Side-chain swaps in a minibinder against a cyclic nucleotide-binding domain

The target was a cyclic nucleotide-binding domain-containing protein from Alphaproteobacteria.

Target sequence: MMNAIDMSVFARSAGTNVTFPAGATIFRQDDLPDNMYVVQSGTIEMIINGKVVDLCGPKEAFGFLSVIDGEPRTATARAREASEVSVIDPQRFRFMVSEIPHFAEYIMSAMAHRIRGMKEAI

Starting binder sequence: SSIYVRQEAELVRKISALIAELKGIGETEYAQVLKEALGNSIKTFKKARADGDVAMMKKVVDKLKNGHSMVRGMVKKAAAE

Predicted starting complex, target first:
């Protein structure tokens, strides 16, 4: 058994790292699909119809839904505080999901967490 | 076709060399993850070739091109540190 490599750390190496100041918008609800992201530091707000519905902190992935299904962004992502994220483009994401099982598991866990959070907010 | 066979072989060589470079820099865990991923691609290509599935052979080559770009960037970052 391979001990779990931290996929957020792997994403830092495999992606492009970018910083956002407090209040910066990373993408807006209904934007066309683009990159997915992994938080390296700071806090990202996920906003639907003007309401903050989730927070993403270090090691957490966001923005992967539209890359997976090709649909417009379901939420606005905004930096709550100065934040650093790793940017993973769609082609790189597809390679990682298809060829790196640990990364696929990481994304599936992120989806499960998101679903449980939404159920509690209803 | 023979073009995808040649391309796959060249990409496998290039990616393998980059993975070895990562291991040499001390990124042993990343190197192991990438070696397994490359192995998965090689198996898929071999099956596609045996089946005469040229479309799948092309898809694997395209994936390997993306993988090559990714690993090359990882090596550059590791070497710069």
């Amino acid at each position: 058994m391979m001990n779990a490599i931290d996929m957020s750390v792997f994403a830092r190496s495999a992606g492009t790292n970018v910083t956002f100041p407090a209040g910066a918008t990373i993408f807006r609800q209904d934007d066309l699909p683009d990159n997915m992201y992994v938080v390296q530091s700071g806090t990202i707000e996920m906003i639907i119809n003007g309401k903050v519905v989730d927070l993403c902190g270090p090691k957490e992935a966001f923005g992967f839904l539209s890359v997976i299904d090709g649909e417009p962004r379901t939420a606005t992502a905004r930096a709550r505080e100065a934040s650093e994220v790793s940017v993973i483009d769609p082609q790189r994401f597809r390679f990682m999901v298809s060829e790196i099982p640990h990364f696929a598991e990481y994304i599936m866990s992120a989806m499960a967490h998101r679903i449980r959070g939404m159920k509690e907010a209803i | 076709s023979s073009i995808y066979v040649r391309q796959e072989a060249e990409l496998v060589r290039k990616i393998s060399a980059l993975i070895a470079e990562l291991k040499g820099i001390g990124e042993t865990e990343y190197a192991q993850v990438l070696k397994e991923a490359l192995g998965n691609s090689i198996k898929t290509f071999k099956k596609a070739r045996a089946d005469g599935d040229v479309a799948m052979m092309k898809k694997v080559v395209d994936k390997l091109k993306n993988g090559h770009s990714m690993v090359r960037g990882m090596v550059k970052k590791a070497a710069a540190e």

Every structure and effect on binding below was computed rather than measured, and is best read as a plausible estimate.

1. Swapping Ala37 to Asn and Asn40 to His, both on the binder's second helix, made predicted affinity far lower. In the starting design, Ala37 rested against the target's Glu99, and Asn40 hydrogen-bonded to that residue's backbone. The variant could not be placed reliably on the target. Crowding at the small alanine's site or loss of the hydrogen bond could have been responsible, but the swaps were not tested apart. The starting design remained the template, the best design so far and the basis for the next variant.

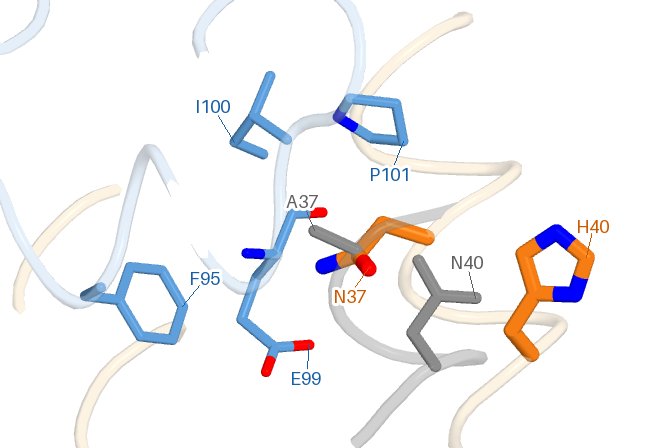
Ala37 to Asn and Asn40 to His, with old side chains in gray, new ones in orange, and the target's Phe95, Glu99, Ile100 and Pro101 in blue. These views use one predicted model apiece and draw its polar contacts as dashes; the discussion ignores those that don't recur across predictions.

2. Asn66 to Val, on the binder's third helix, was predicted to stabilize the complex. The asparagine had only grazed the target's Gln91, whereas valine nestled against the target's Gln91, Arg92 and Phe95. A compact nonpolar group probably suited the aromatic ring and neighboring side-chain carbons better than an amide did. Although the binder's Asn40 lost its hydrogen bond to the target backbone, this variant became the template.

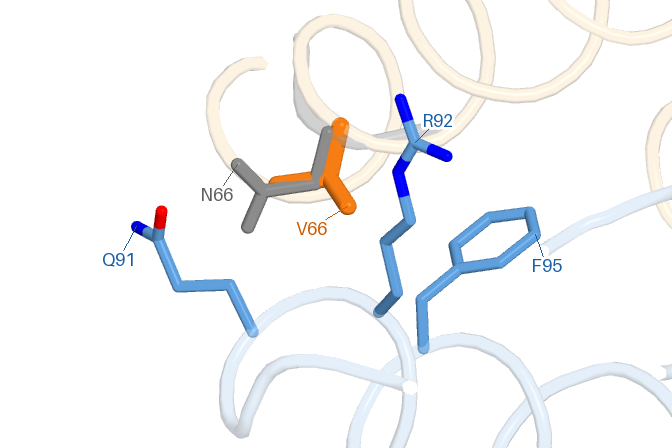
Asn66 to Val beside the target's Gln91, Arg92 and Phe95.

3. Predicted affinity was much lower with Glu29 to Met on the binder's second helix and Met74 to Gln on its third. Position 29 touched the target's Ile5 either way. Met74 had lain against the target's Phe10, Ser13 and Ala14; glutamine kept the last two and hydrogen-bonded to the serine, but lost the phenylalanine. The binder's Ser41 also lost its hydrogen bond to the target's Glu99. Giving up nonpolar contact with the ring was a plausible cause, though the swap at position 29 may have contributed. Neither was kept.

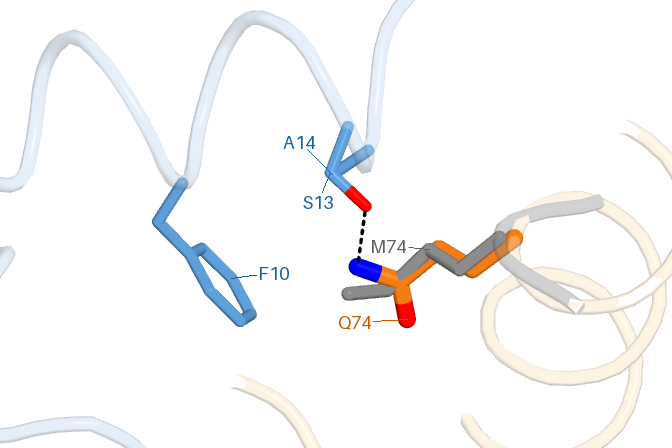
Met74 to Gln with the target's Phe10, Ser13 and Ala14.

4. Met74 to Tyr was predicted to destabilize the complex. In place of methionine's contacts with the target's Phe10, Ser13 and Ala14, tyrosine merely brushed the serine. The surroundings shifted too: the target's Ala14 met the binder's Tyr30 instead of its Met70, and the binder's Leu38 reached the target's Phe95. The rigid ring apparently could not settle where the flexible chain had, and the template kept methionine.

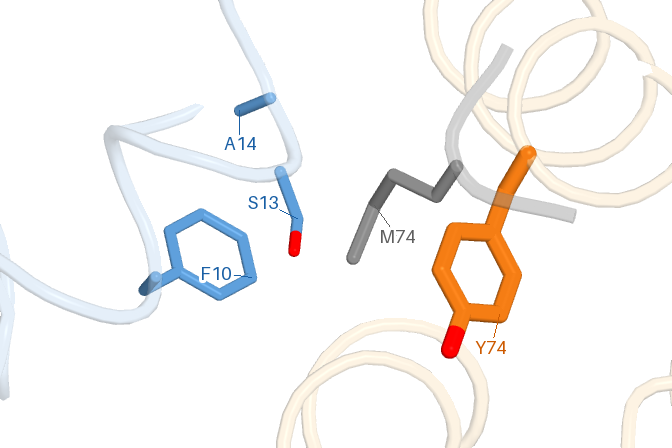
Met74 to Tyr near the target's Phe10, Ser13 and Ala14.

5. Leu34 to Glu, on the binder's second helix, left predicted affinity about the same. Leucine had leaned on the target's Phe10, which glutamate scarcely reached, while the binder's Asn40 regained its hydrogen bond to the backbone of the target's Glu99. The changes may have offset each other, or the leucine contact may have mattered little. The swap was not adopted.

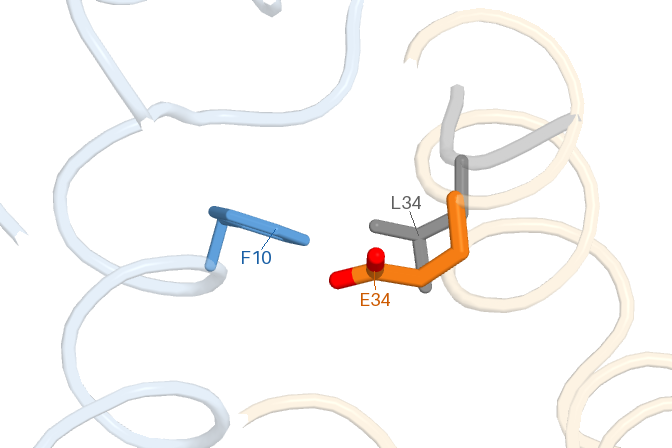
Leu34 to Glu next to the target's Phe10.

6. Tyr30 to Val, also on the binder's second helix, was predicted neither to stabilize nor to destabilize the complex appreciably. Tyrosine had covered the target's Ile5, Phe10 and Ser13 and hydrogen-bonded to the backbone of its Val9. The smaller valine retained only the phenylalanine and serine contacts, suggesting that the extra reach and the hydroxyl were dispensable. The template stayed as it was.

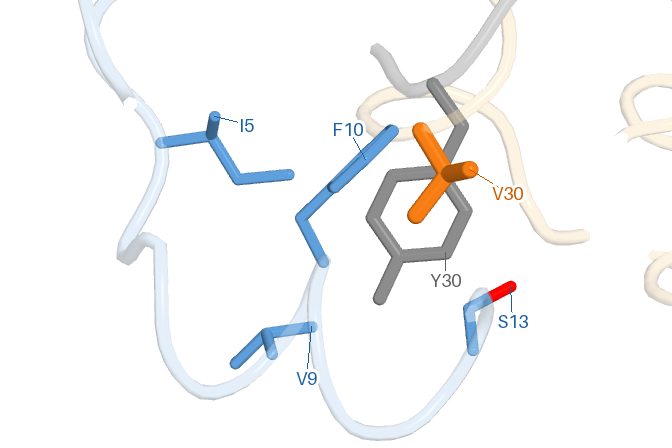
Tyr30 to Val among the target's Ile5, Val9, Phe10 and Ser13.

7. Pairing Glu29 to Trp with Met70 to Leu made little difference to predicted affinity. Tryptophan extended position 29's contacts from the target's Ile5 to its Met7, Phe10 and His102. On the binder's third helix, leucine kept methionine's contacts with the target's Ala14, Arg92 and Phe95 but missed its Met96. Elsewhere, the binder's Lys63 met the target's Phe95 and the binder's Ser69 gained a backbone hydrogen bond to the target's Arg92, while the binder's Ser41 lost its bond to the target's Glu99. Gains may have masked losses, and neither swap was carried forward.

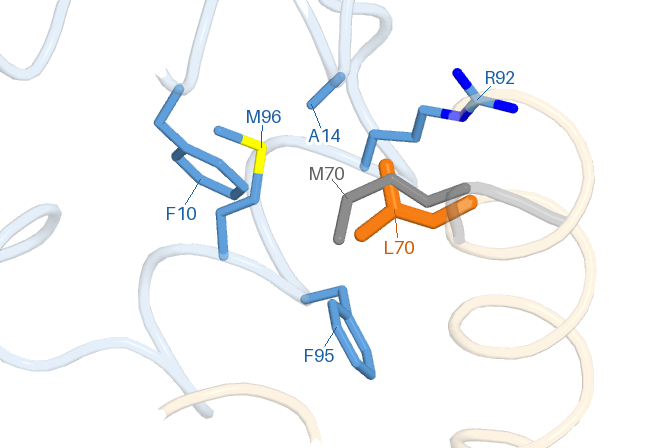
Met70 to Leu with the target's Phe10, Ala14, Arg92, Phe95 and Met96.

8. Lys77 to Ser, near the end of the binder's third helix, was predicted to destabilize the complex severely. Lysine had hydrogen-bonded to the backbone of the target's Arg12, Ser13 and Gly15, where a helix gives way to a loop. Serine made only glancing contact with the target's Ser13. Carbonyls exposed at a helix end welcome a positive ammonium group, and serine presumably lacked both the reach and the charge. Lysine stayed.

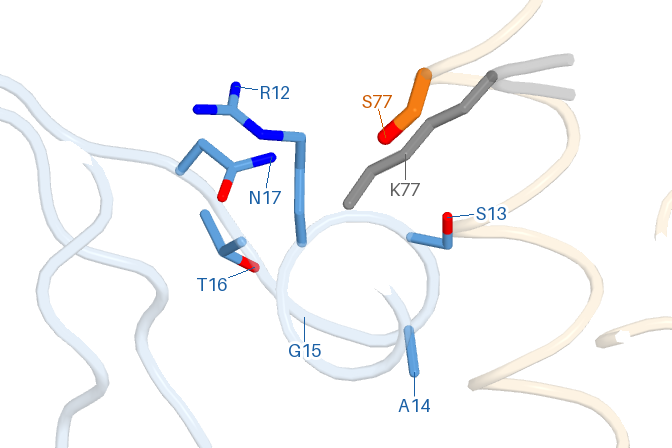
Lys77 to Ser alongside the target's stretch from Arg12 to Asn17.

9. With Met74 to Leu, predicted affinity was far lower. Methionine had fitted against the target's Phe10, Ser13 and Ala14, but the variant yielded no trustworthy arrangement of the two proteins and was dropped. Since leucine is also nonpolar, greasiness alone seemed insufficient. Together with the glutamine and tyrosine variants, this pointed to a need for methionine's slender, unbranched, nonpolar chain.

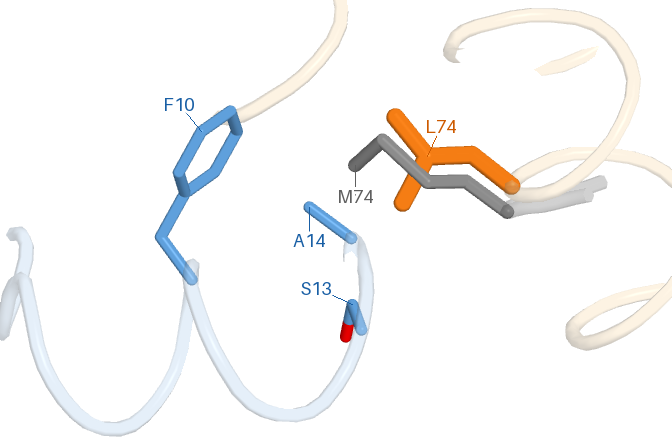
Met74 to Leu beside the target's Phe10, Ser13 and Ala14.

10. Met70 to Gln was predicted to destabilize the complex greatly. Methionine had bridged two target helices, touching Ala14 on one and Arg92, Phe95 and Met96 on the other. With glutamine, the binder's position was too uncertain to assign contacts. The two side chains are similar in length, so the likely cost was burying a polar amide in a largely nonpolar site. The template was unchanged.

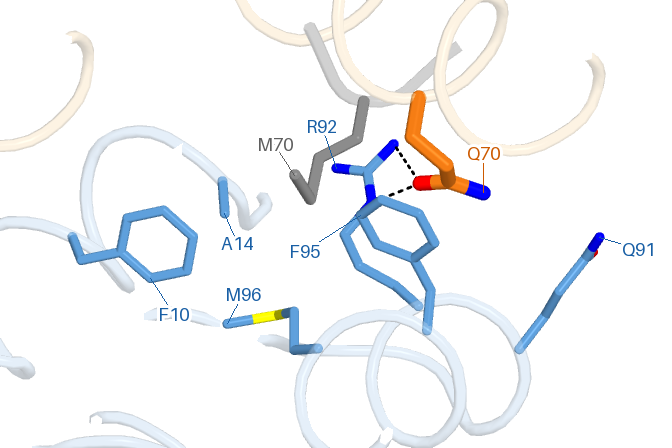
Met70 to Gln amid the target's Phe10, Ala14, Gln91, Arg92, Phe95 and Met96.

11. Ser41 to Leu, on the binder's second helix, made predicted affinity far higher. Serine had hydrogen-bonded to the target's Glu99, and leucine lay against that residue instead. The binder's Lys63 also gained contact with the target's Phe95, and the binder's Ser69 formed a backbone hydrogen bond to the target's Arg92. Water competes for exposed hydrogen bonds, so covering surface with leucine may have been worth more than serine's bond. This variant, carrying Leu41 and Val66, became the template.

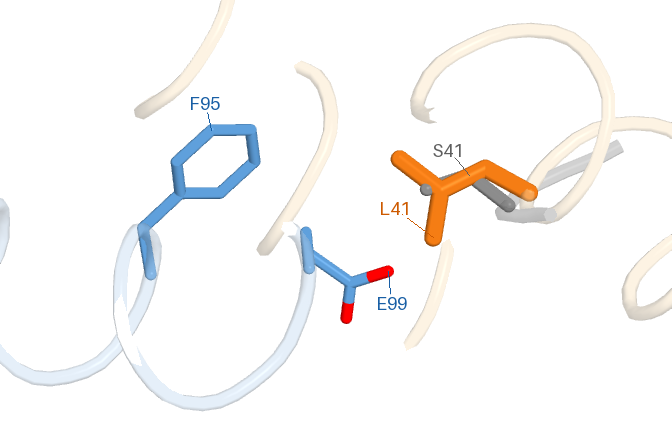
Ser41 to Leu with the target's Phe95 and Glu99.

12. Predicted affinity was much lower after swapping Met70 to His. Methionine's contacts with the target's Ala14, Arg92, Phe95 and Met96 gave way to a complex that could not be modelled with confidence. Histidine is polar like glutamine, and stiffer, which strengthened the inference that this site preferred a pliable nonpolar chain. The swap was discarded.

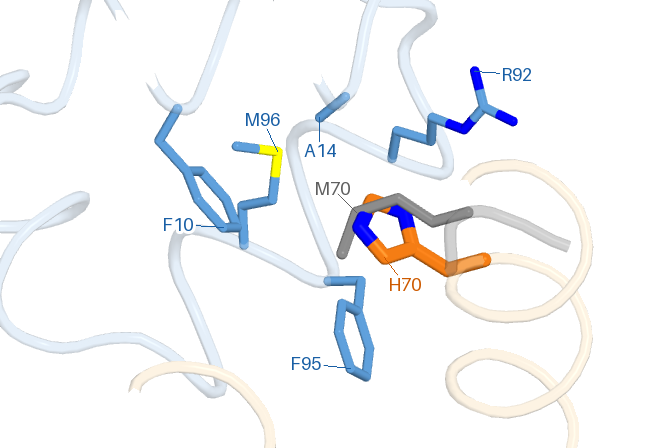
Met70 to His near the target's Phe10, Ala14, Arg92, Phe95 and Met96.

13. Together, Tyr30 to Phe and Gly73 to Asp were predicted to stabilize the complex. Phenylalanine kept contact with the target's Ile5, Phe10 and Ser13, and rested against its Val9 instead of hydrogen-bonding to it. On the binder's third helix, glycine had lacked a steady partner, whereas aspartate formed a salt bridge with the target's Arg92. The binder's Leu34 and Met70 also settled against the target's Phe10. The charge pair, the nonpolar packing or both could have supplied the gain, and both swaps entered the template.

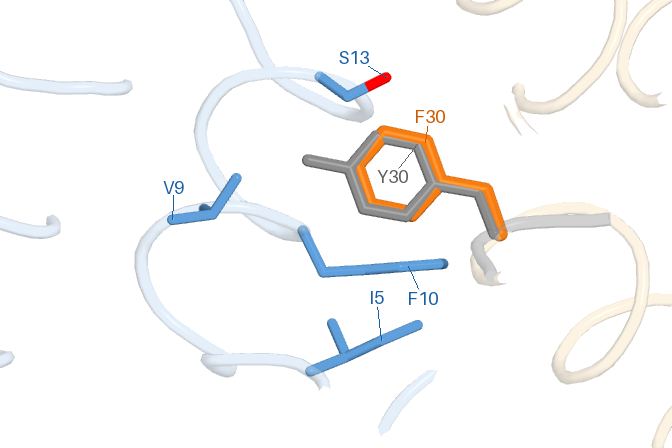
Tyr30 to Phe among the target's Ile5, Val9, Phe10 and Ser13.

14. Combining Leu41 to Phe with Lys63 to Ile gave far lower predicted affinity. In the template, Leu41 touched the target's Phe95 and Glu99, while the binder's Lys63, on the third helix, lay along the same ring and formed a salt bridge with the same glutamate. No dependable placement emerged for the variant. A bulky ring or a branched replacement for lysine might have fitted this shared patch poorly, but their effects could not be separated. Neither was retained.

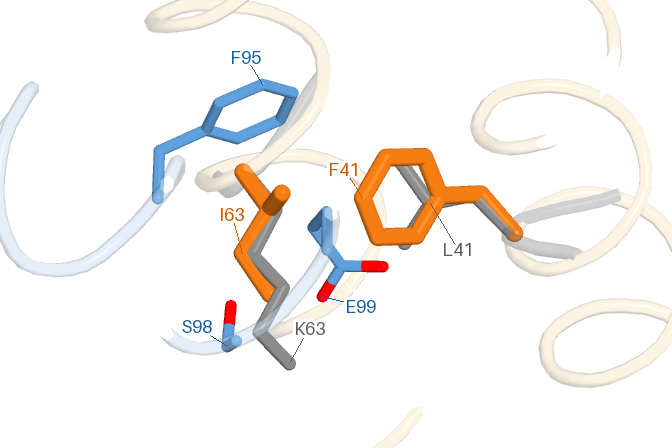
Leu41 to Phe and Lys63 to Ile, overlaid on the template's pose, with the target's Phe95, Ser98 and Glu99.

15. Lys63 to Gln left predicted affinity essentially unchanged. Glutamine preserved the contact with the target's Phe95 but gave up the salt bridge to its Glu99. That charge pair therefore seemed to add little, and its loss alone was unlikely to explain the previous variant. The template kept lysine.

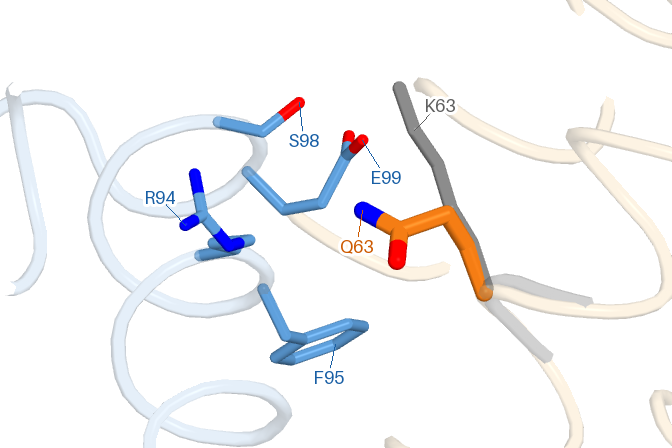
Lys63 to Gln beside the target's Arg94, Phe95, Ser98 and Glu99.

16. Leu41 to Tyr with Gly67 to Asp was predicted to destabilize the complex strongly. Leucine had sat against the target's Phe95 and Glu99, and the glycine, on the binder's third helix, had just skimmed that phenylalanine. The variant's bound position was unresolved. Tyrosine may have been too large, or aspartate may have forced a charge against the ring; neither was tested alone, and both were set aside.

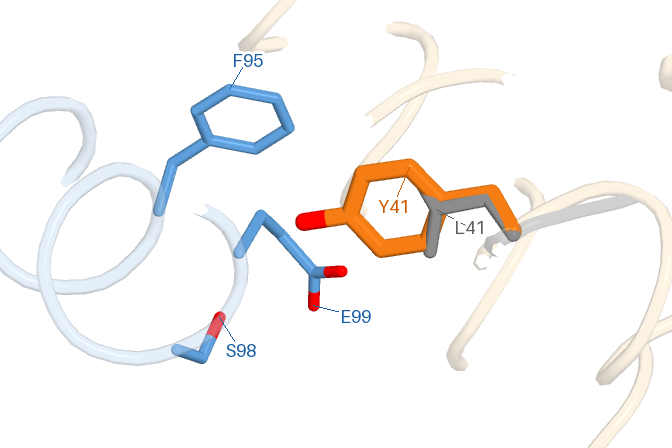
Leu41 to Tyr, overlaid on the template's pose, with the target's Phe95, Ser98 and Glu99.

The best design overall was variant 13, which carried Tyr30 to Phe, Ser41 to Leu, Asn66 to Val and Gly73 to Asp. Its predicted affinity was far higher than the starting design's, and its interface was modelled with confidence.

Final binder sequence: SSIYVRQEAELVRKISALIAELKGIGETEFAQVLKEALGNLIKTFKKARADGDVAMMKKVVDKLKVGHSMVRDMVKKAAAE

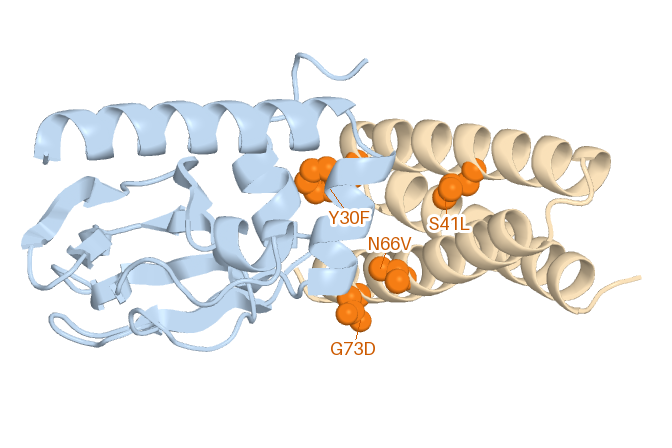
The whole final complex, with the target in pale blue, the binder in pale orange and the side chains that differ from the start as orange spheres.

The predictions favored a binder that covered the target's Phe10 and Phe95 with well-fitted nonpolar side chains. On the binder, that meant methionine at 74, methionine or possibly leucine at 70, leucine at 41 and valine at 66. They also favored lysine at 77 to reach the target's backbone and, as a pair, phenylalanine at 30 with an aspartate at 73 facing the target's Arg92. The binder's Leu34 and the charge on its Lys63 appeared negotiable.

The predictions argued against polar side chains at binder position 70, branched or aromatic ones at 74, and a short, neutral one at 77. Aromatic rings at 41, isoleucine at 63, aspartate at 67, glutamine at 74 and larger residues at 37 and 40 also warranted caution, although each was seen only alongside another swap.